# A nanobody against a phospholipase D-like domain

Let's begin with the surface our nanobody covers: mostly β-strands, rich in aromatic side chains, with a loop alongside. It belongs to a phospholipase D-like domain-containing protein from Parachlamydia acanthamoebae. Every structure and binding outcome here is computed; none is measured.

The target: MIELIDDAKSSIKVAMNVWSYKDISRALVRAKQRGVDVQIITIQSNKLQEAIAILTSGGIPIKWSESHYKWMLVDDYTFVNGSPN

The starting nanobody: QVQLVETGGGLVQAGGSLRLSCAASGNTISNYNMGWFRQAPGKQRELVAAINPEGSTAYADSVKGRFTISRDNTKGSVYLQMNSLKPEDTAVYYCAASLGYKSRRAVTYWGRGTQVTVSS

Folding the sequences together gives this model.
């Protein structure tokens, strides 16, 4: 997943709700710093506070959702979904 | 290789219904995550609905309660039942198949799309 984010050229849309995604959040900030359009959809949860703080400190907007389904669309083409592990 | 073909699009009045079908050919799609995306003119492609191999589903908030995704692995098909259609549902609808998180690389296939137009 981090490799896909680091290879992104134009856009990333991602729905996330896993509590261990600080490394993913840092990768998304790196993509934002490269000029990639990064959009985050997540649930409100105390378990996600650190990851959300990384994203917001990096200037990445958060859209809130009630859906727990995890997916990602990279460069308007690469669709990935999966479960937390 | 997987090829995806969408059918069932068309012109419908607001409040009406359409059923989109996505027929897969080539490899078996039973292990694929399947999704419906849509793109209106001047907008980015957005997720509408998704269904995983186990049958778990997700919907965009804007279509929840109105649209239903389903799959028939025997026929290699995925469906989108669209009820209570609104003019803002007007878009090209694309079927997508994803086989990625178990492999080292994400693999994504896209259909060519089918136009849905909802008149007021």
């Amino acid at each position: 997943m981090i490799e896909l984010i680091d290879d992104a050229k134009s856009s990333i849309k991602v729905a996330m709700n896993v509590w261990s995604y600080k490394d993913i959040s840092r990768a998304l900030v790196r993509a934002k710093q490269r000029g990639v359009d990064v959009q985050i959809i997540t649930i409100q949860s105390n378990k996600l506070q650190e990851a959300i703080a990384i994203l917001t400190s990096g200037g990445i907007p958060i859209k809130w959702s009630e859906s727990h389904y995890k997916w990602m669309l990279v460069d308007d083409y690469t669709f990935v979904n999966g479960s937390p592990n | 290789q997987v090829q995806l073909v969408e059918t069932g699009g068309g012109l419908v009045q607001a409040g009406g219904s359409l059923r989109l079908s996505c027929a897969a050919s080539g490899n078996t799609i039973s292990n694929y995550n399947m999704g419906w995306f849509r793109q209106a003119p001047g907008k980015q492609r957005e997720l509408v609905a998704a269904i995983n191999p186990e049958g778990s589903t997700a919907y965009a908030d804007s279509v929840k309660g109105r649209f239903t995704i389903s799959r028939d692995n025997t026929k290699g098909s995925v469906y989108l039942q669209m009820n209570s259609l609104k003019p803002e549902d007007t878009a090209v609808y694309y079927c997508a198949a994803s086989l990625g998180y178990k492999s080292r690389r994400a693999v994504t296939y896209w259909g060519r799309g089918t136009q849905v137009t909802v008149s007021s």

We number each chain sequentially, without an antibody scheme. At the start, the binder's framework residues F37, L47 and W110 cover the target's W71, L73, Y77 and F79. From CDR2, A50 and A58 rest on target Y69, while from CDR3, S98 and T108 hydrogen-bond to the backbone of target F79.

## 1. A50->Q/T108->I

The A50->Q/T108->I variant's predicted binding falls far below that of the starting design. No reliable pose emerges, so we reason from the old contacts. Isoleucine lacks the hydroxyl that threonine can offer the backbone of target F79, and glutamine puts a long polar chain where alanine met target Y69. Either could be responsible.

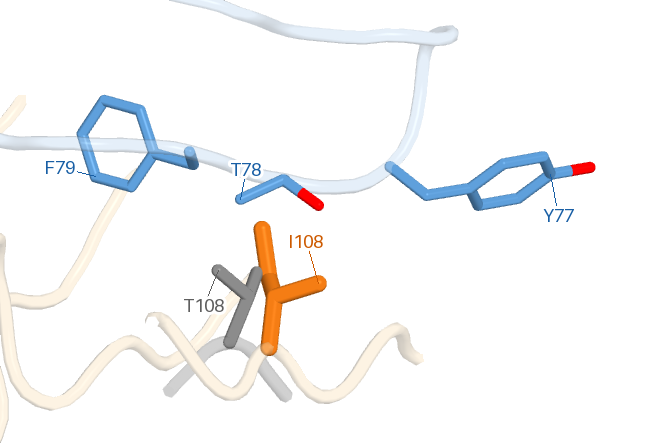
T108->I beside target Y77, T78 and F79, with the old side chain gray, the new one orange and the target's residues blue. Throughout, dashed lines are the polar contacts of just the one model drawn; only those that persist from model to model count as bonds in the text.

## 2. N52->P/A58->Q

Against the starting design, N52->P/A58->Q is predicted to make a far better binder. Where alanine only rested on target Y69, Q58 lies against Y69 and K70 and hydrogen-bonds to the K70 backbone and to N81. An amide can both donate and accept hydrogen bonds, which seems to suit this spot. Position 52 only grazes the target, before and after.

The pose also shifts. Binder A50 leaves Y69, L47 reaches F79, and Y59 and D61 hydrogen-bond to Y69 and S67, respectively. The contacts point to glutamine, though proline may help by stiffening CDR2. We carry both forward as the best design so far.

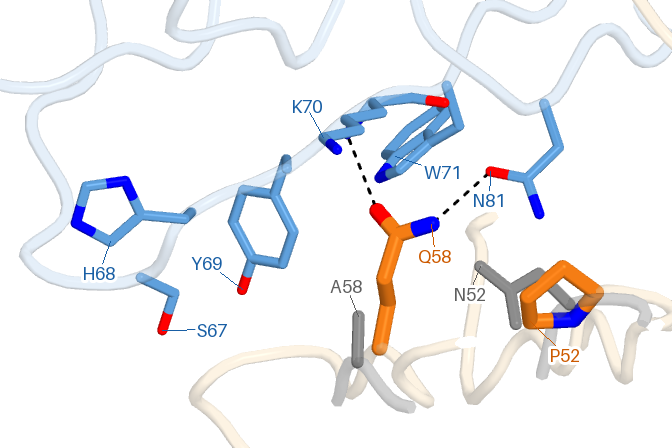
A58->Q and N52->P with target S67 through W71 and N81.

## 3. Q58->W/A96->V

Modeling suggests that with Q58->W/A96->V the binder loses affinity. Tryptophan contacts target S67 and Y69 but gives up glutamine's bonds to K70 and N81, and the neighboring bonds from binder Y59 and D61 disappear too. In CDR3, V96 sits more firmly on target F79 than alanine did, and A50 returns to Y69. The added packing apparently cannot repay the lost hydrogen bonds.

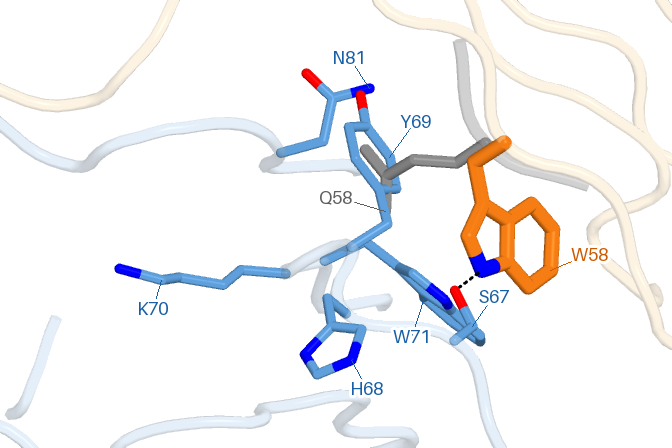
Q58->W with target S67 through W71 and N81.

## 4. S98->I/Y101->K

The S98->I/Y101->K variant is expected to bind far more weakly than the best design so far, and the model cannot place it with confidence. Both mutations alter CDR3 contacts. Isoleucine has no hydroxyl for the backbone of target F79, and lysine puts a charge where tyrosine lay against the target's nonpolar M1, V80 and P84.

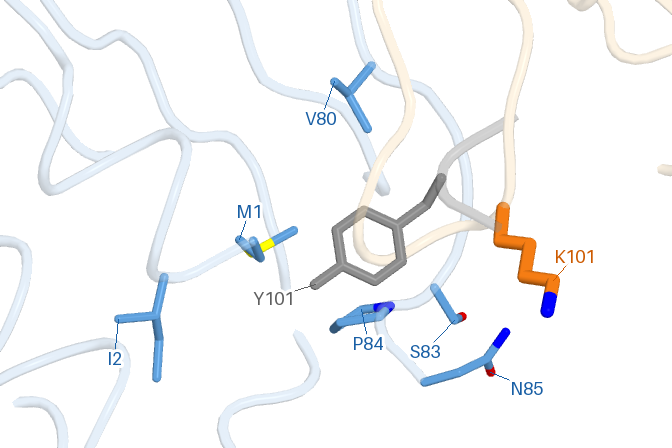
Y101->K, laid onto the earlier design's pose, near target M1, V80 and P84.

## 5. S98->K/G100->R

Against the best design so far, S98->K/G100->R is predicted to leave a far poorer binder, again without a dependable pose. Lysine may be too long for serine's place against target F79. G100 had no lasting contact to lose, but glycine's flexibility could matter to the shape of CDR3.

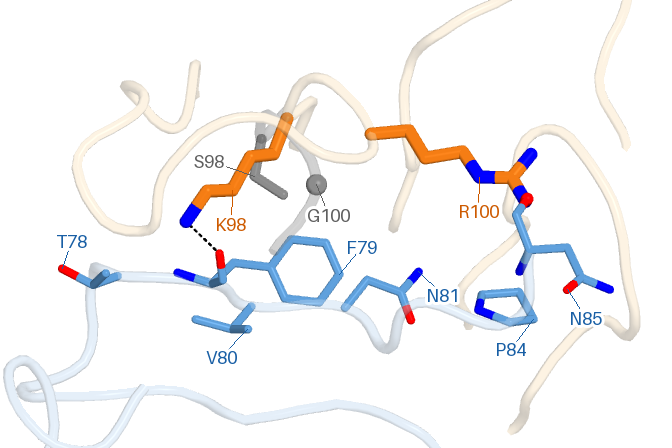
S98->K and G100->R near target T78 through N81, P84 and N85.

## 6. Y101->L/T108->Y

Modeling suggests that Y101->L/T108->Y costs a great deal of affinity, and the binder's placement is uncertain. Leucine keeps position 101 hydrophobic, but lacks the broad ring that covered target M1, V80 and P84. Tyrosine keeps a hydroxyl at 108, but probably holds it too far out to copy threonine's bond to the F79 backbone.

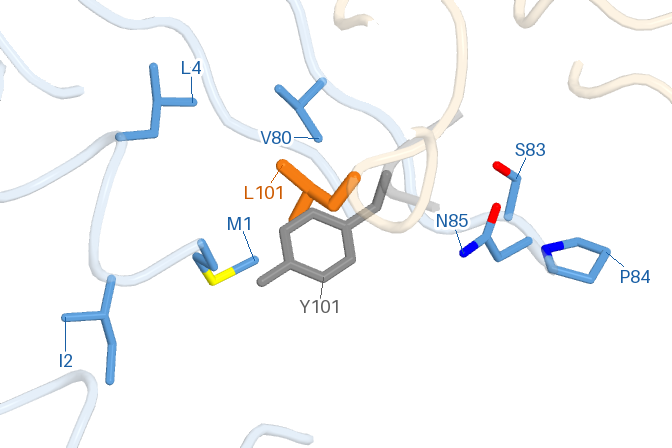
Y101->L near target M1, I2, L4, V80 and P84.

## 7. S98->Y/T108->S

The S98->Y/T108->S variant's predicted binding trails the best design so far by a wide margin, with no trustworthy pose. Serine at 108 retains the hydroxyl and drops a methyl group, which may have helped packing against target Y77. The large ring at 98, right beside target F79, seems the likelier disturbance, but we cannot separate the two.

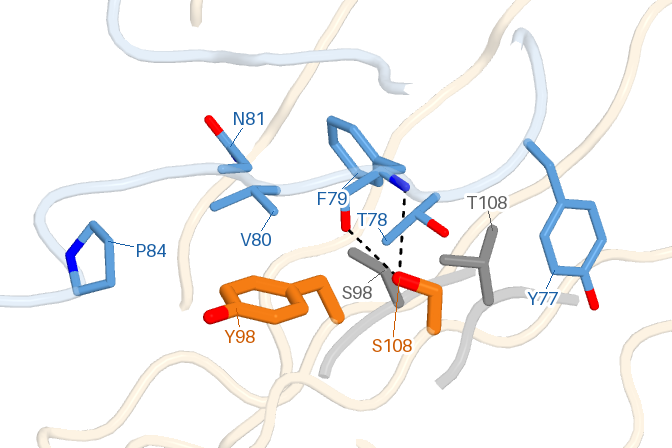
T108->S and S98->Y along target Y77 through N81.

## 8. G35->R/S98->D

With G35->R/S98->D, we get a prediction of far poorer binding, and the complex remains unresolved. G35, in CDR1, just brushed target F79, and there may be no room for arginine there. Aspartate is fairly small, but when charged it cannot donate a hydrogen bond to a backbone carbonyl as serine can.

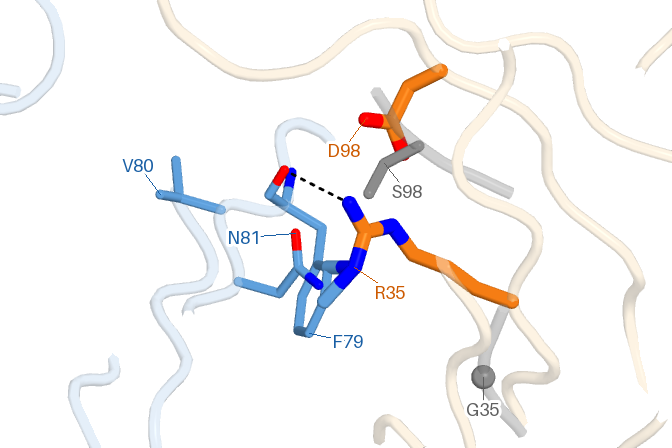
S98->D and G35->R beside target F79, V80 and N81.

## 9. A50->L/S98->Q

Modeling suggests that with A50->L/S98->Q the binder loses much of its affinity. This time we have a pose to inspect. Leucine reaches target W71 and F79, where alanine made only glancing contact with F79 and N81. Q98 lies against F79 and V80, but serine's backbone hydrogen bond is gone. Binder L47 also leaves F79, and T108 stops packing against Y77. The missing bond is a plausible cause, since even this polar replacement fails to make it.

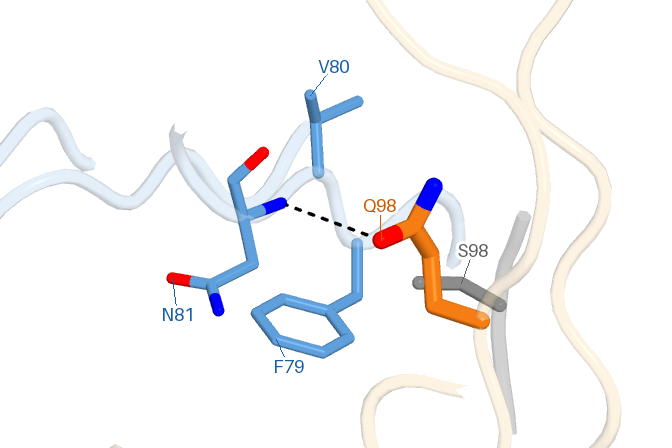
S98->Q beside target F79, V80 and N81.

## 10. G100->R/T108->V

The G100->R/T108->V variant is computed to bind far less well than the best design so far. Arginine adds a hydrogen bond to the backbone of target S83, where glycine had no stable contact. Valine, nearly threonine's shape, keeps the main-chain bond to Y77, but its packing moves to T78 and the bond to F79 disappears. That suggests the hydroxyl matters, although arginine may carry its own cost.

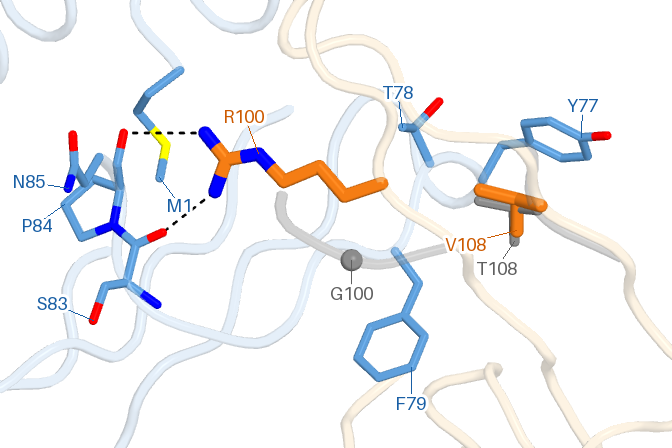
T108->V and G100->R with target M1, Y77 through F79, and S83 through N85.

## 11. A50->L/T108->N

Against the best design so far, A50->L/T108->N is predicted to give a poorer binder. L50 now rests on target F79 and N81, and binder L47 again loses F79. Asparagine preserves the hydrogen bond to the F79 backbone and packs against T78 and F79, but lets go of Y77. Keeping that bond may explain why the drop is milder than with valine, though the accompanying mutations differ.

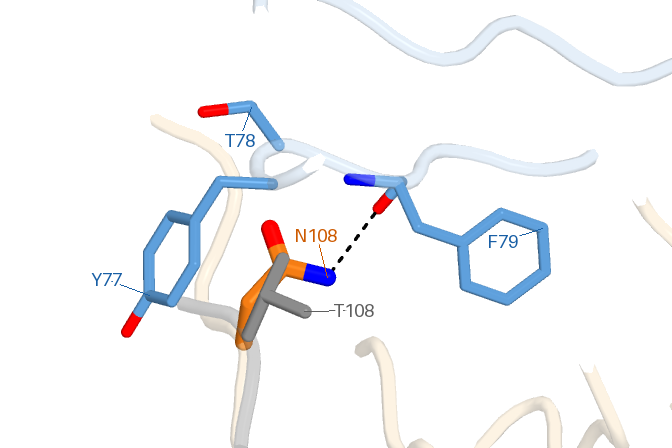
T108->N beside target Y77, T78 and F79.

## 12. Q58->K/L99->R

Modeling suggests a steep loss of affinity upon Q58->K/L99->R. Lysine still lies on target Y69, but makes neither of glutamine's bonds to K70 and N81, and it brings a positive charge near K70. Binder T108 also loses its packing against Y77. Position 99 has no persistent contact as leucine or arginine, so the contacts cannot tell us its share.

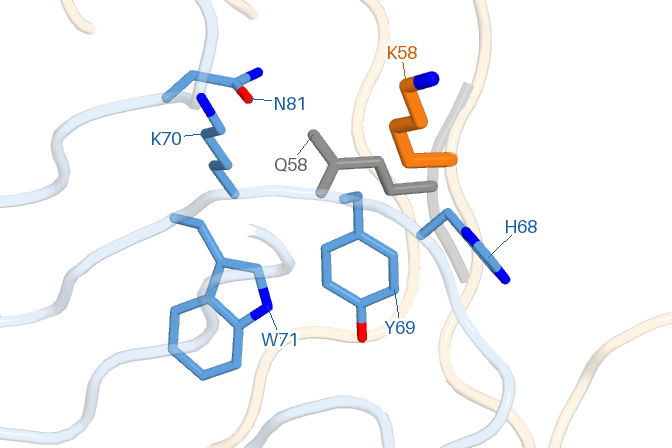
Q58->K with target H68 through W71 and N81.

## 13. N33->D/Q58->D

The N33->D/Q58->D variant's predicted binding is far weaker than that of the best design so far. You might expect the opposite, because D58 forms a salt bridge with target K70 and keeps the bond to its backbone. But it loses the bond to N81, while CDR1's D33 presses a new charge against that same residue. The contacts from binder Q44 to target D37 and from T108 to Y77 also weaken. Perhaps the salt bridge cannot cover the cost of taking these carboxylates out of water.

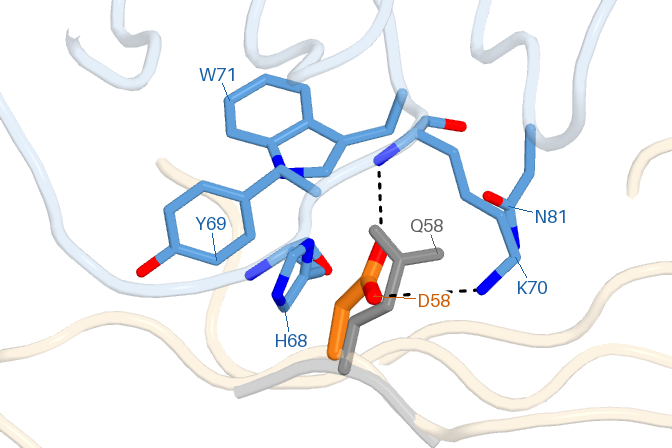
Q58->D with target H68 through W71 and N81.

## 14. Q58->N/K102->R

Against the best design so far, Q58->N/K102->R is expected to weaken binding. Asparagine offers the same amide on a chain one carbon shorter, and it merely skims target H68 and Y69, missing K70 and N81. Binder L47 loses F79, and K64 loses a bond to S67. CDR3's position 102 stays at the fringe with either side chain, so reach at 58 looks like the issue.

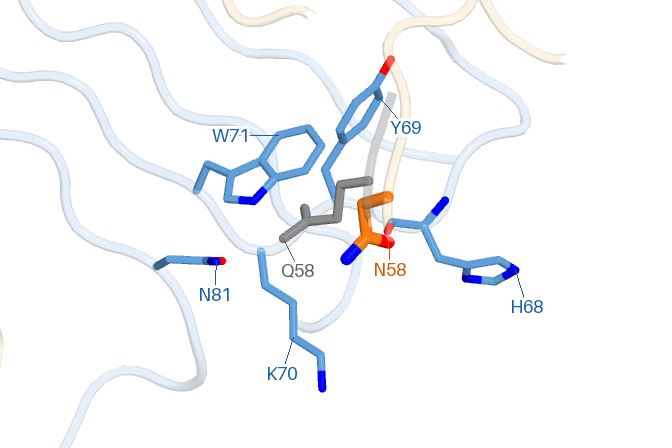
Q58->N with target H68 through W71 and N81.

## 15. P52->N/S98->M

Modeling suggests that P52->N/S98->M sharply reduces affinity, and it yields no convincing pose. Asparagine at 52 was compatible with a pose in the starting design, so suspicion falls more on methionine, which replaces the small hydroxyl side chain bonded to target F79's backbone. Losing proline may contribute too.

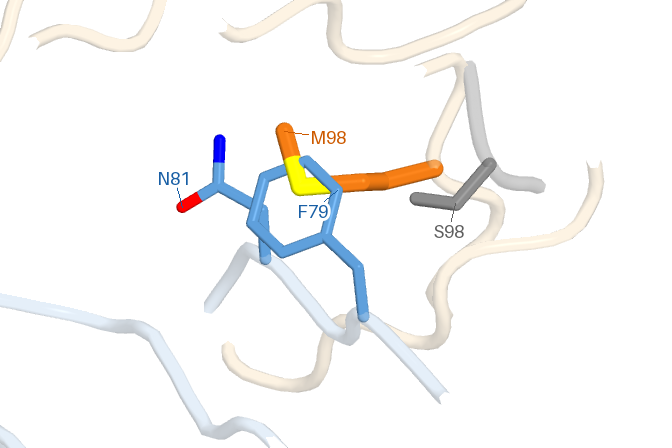
S98->M, laid onto the earlier design's pose, beside target F79 and N81.

## 16. A50->I/K102->D

The A50->I/K102->D variant's predicted binding outperforms the best design so far. Isoleucine settles against target W71, F79 and N81, apparently filling space that alanine left open. Where lysine only brushed N85, D102 lies against target M1 and forms a backbone-to-backbone hydrogen bond with it. Binder R104 gains a salt bridge to target D7, and A96 closes on F79, although L47 leaves it.

Leucine also added contacts at 50, but came with changes at 98 or 108, so we cannot say that isoleucine is the better shape. Nor can we divide the credit between 50 and 102. We keep both mutations.

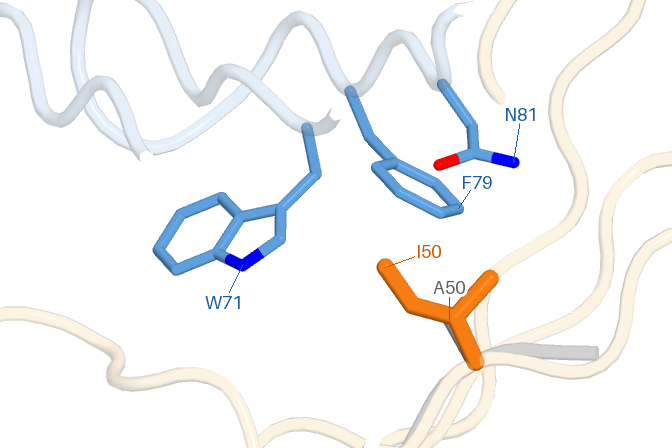
A50->I beside target W71, F79 and N81.

## What this target wants

Our best design overall carries A50->I/N52->P/A58->Q/K102->D. It has a confidently modeled interface and is predicted to bind far better than the start.

Its sequence: QVQLVETGGGLVQAGGSLRLSCAASGNTISNYNMGWFRQAPGKQRELVAIIPPEGSTQYADSVKGRFTISRDNTKGSVYLQMNSLKPEDTAVYYCAASLGYDSRRAVTYWGRGTQVTVSS

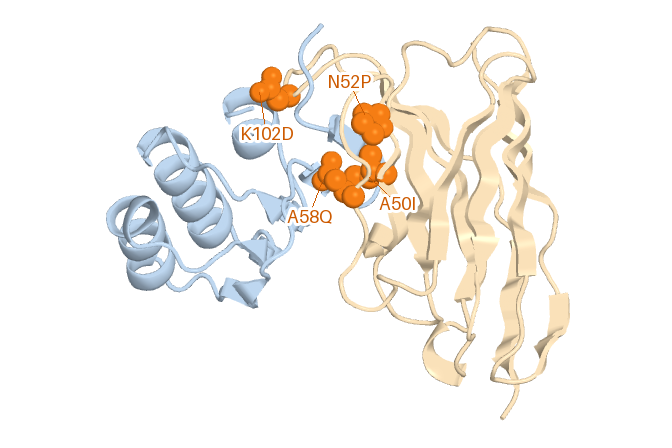
The whole final complex, with the target pale blue, the binder pale orange and the side chains that differ from the start as orange spheres.

Remember that mutations came in pairs, so each preference is an inference. The predictions favor hydrophobic cover for the target's W71, L73, Y77 and F79, supplied by binder F37, L47, I50 and W110. Along the target's F79 backbone, they favor small hydroxyl side chains, S98 and T108: every design that changes either fares worse.

At binder position 58, they favor glutamine, neutral and long enough to reach both the K70 backbone and N81, with Y59 and D61 holding the neighboring target loop. At the edges, they favor keeping Y101 and placing D102 by target M1, with R104 paired to the acidic E3 and D7. They argue against bulk or charge at 98, against shortening, enlarging or charging 58, and against trading a hydrogen bond to the target's backbone for extra packing.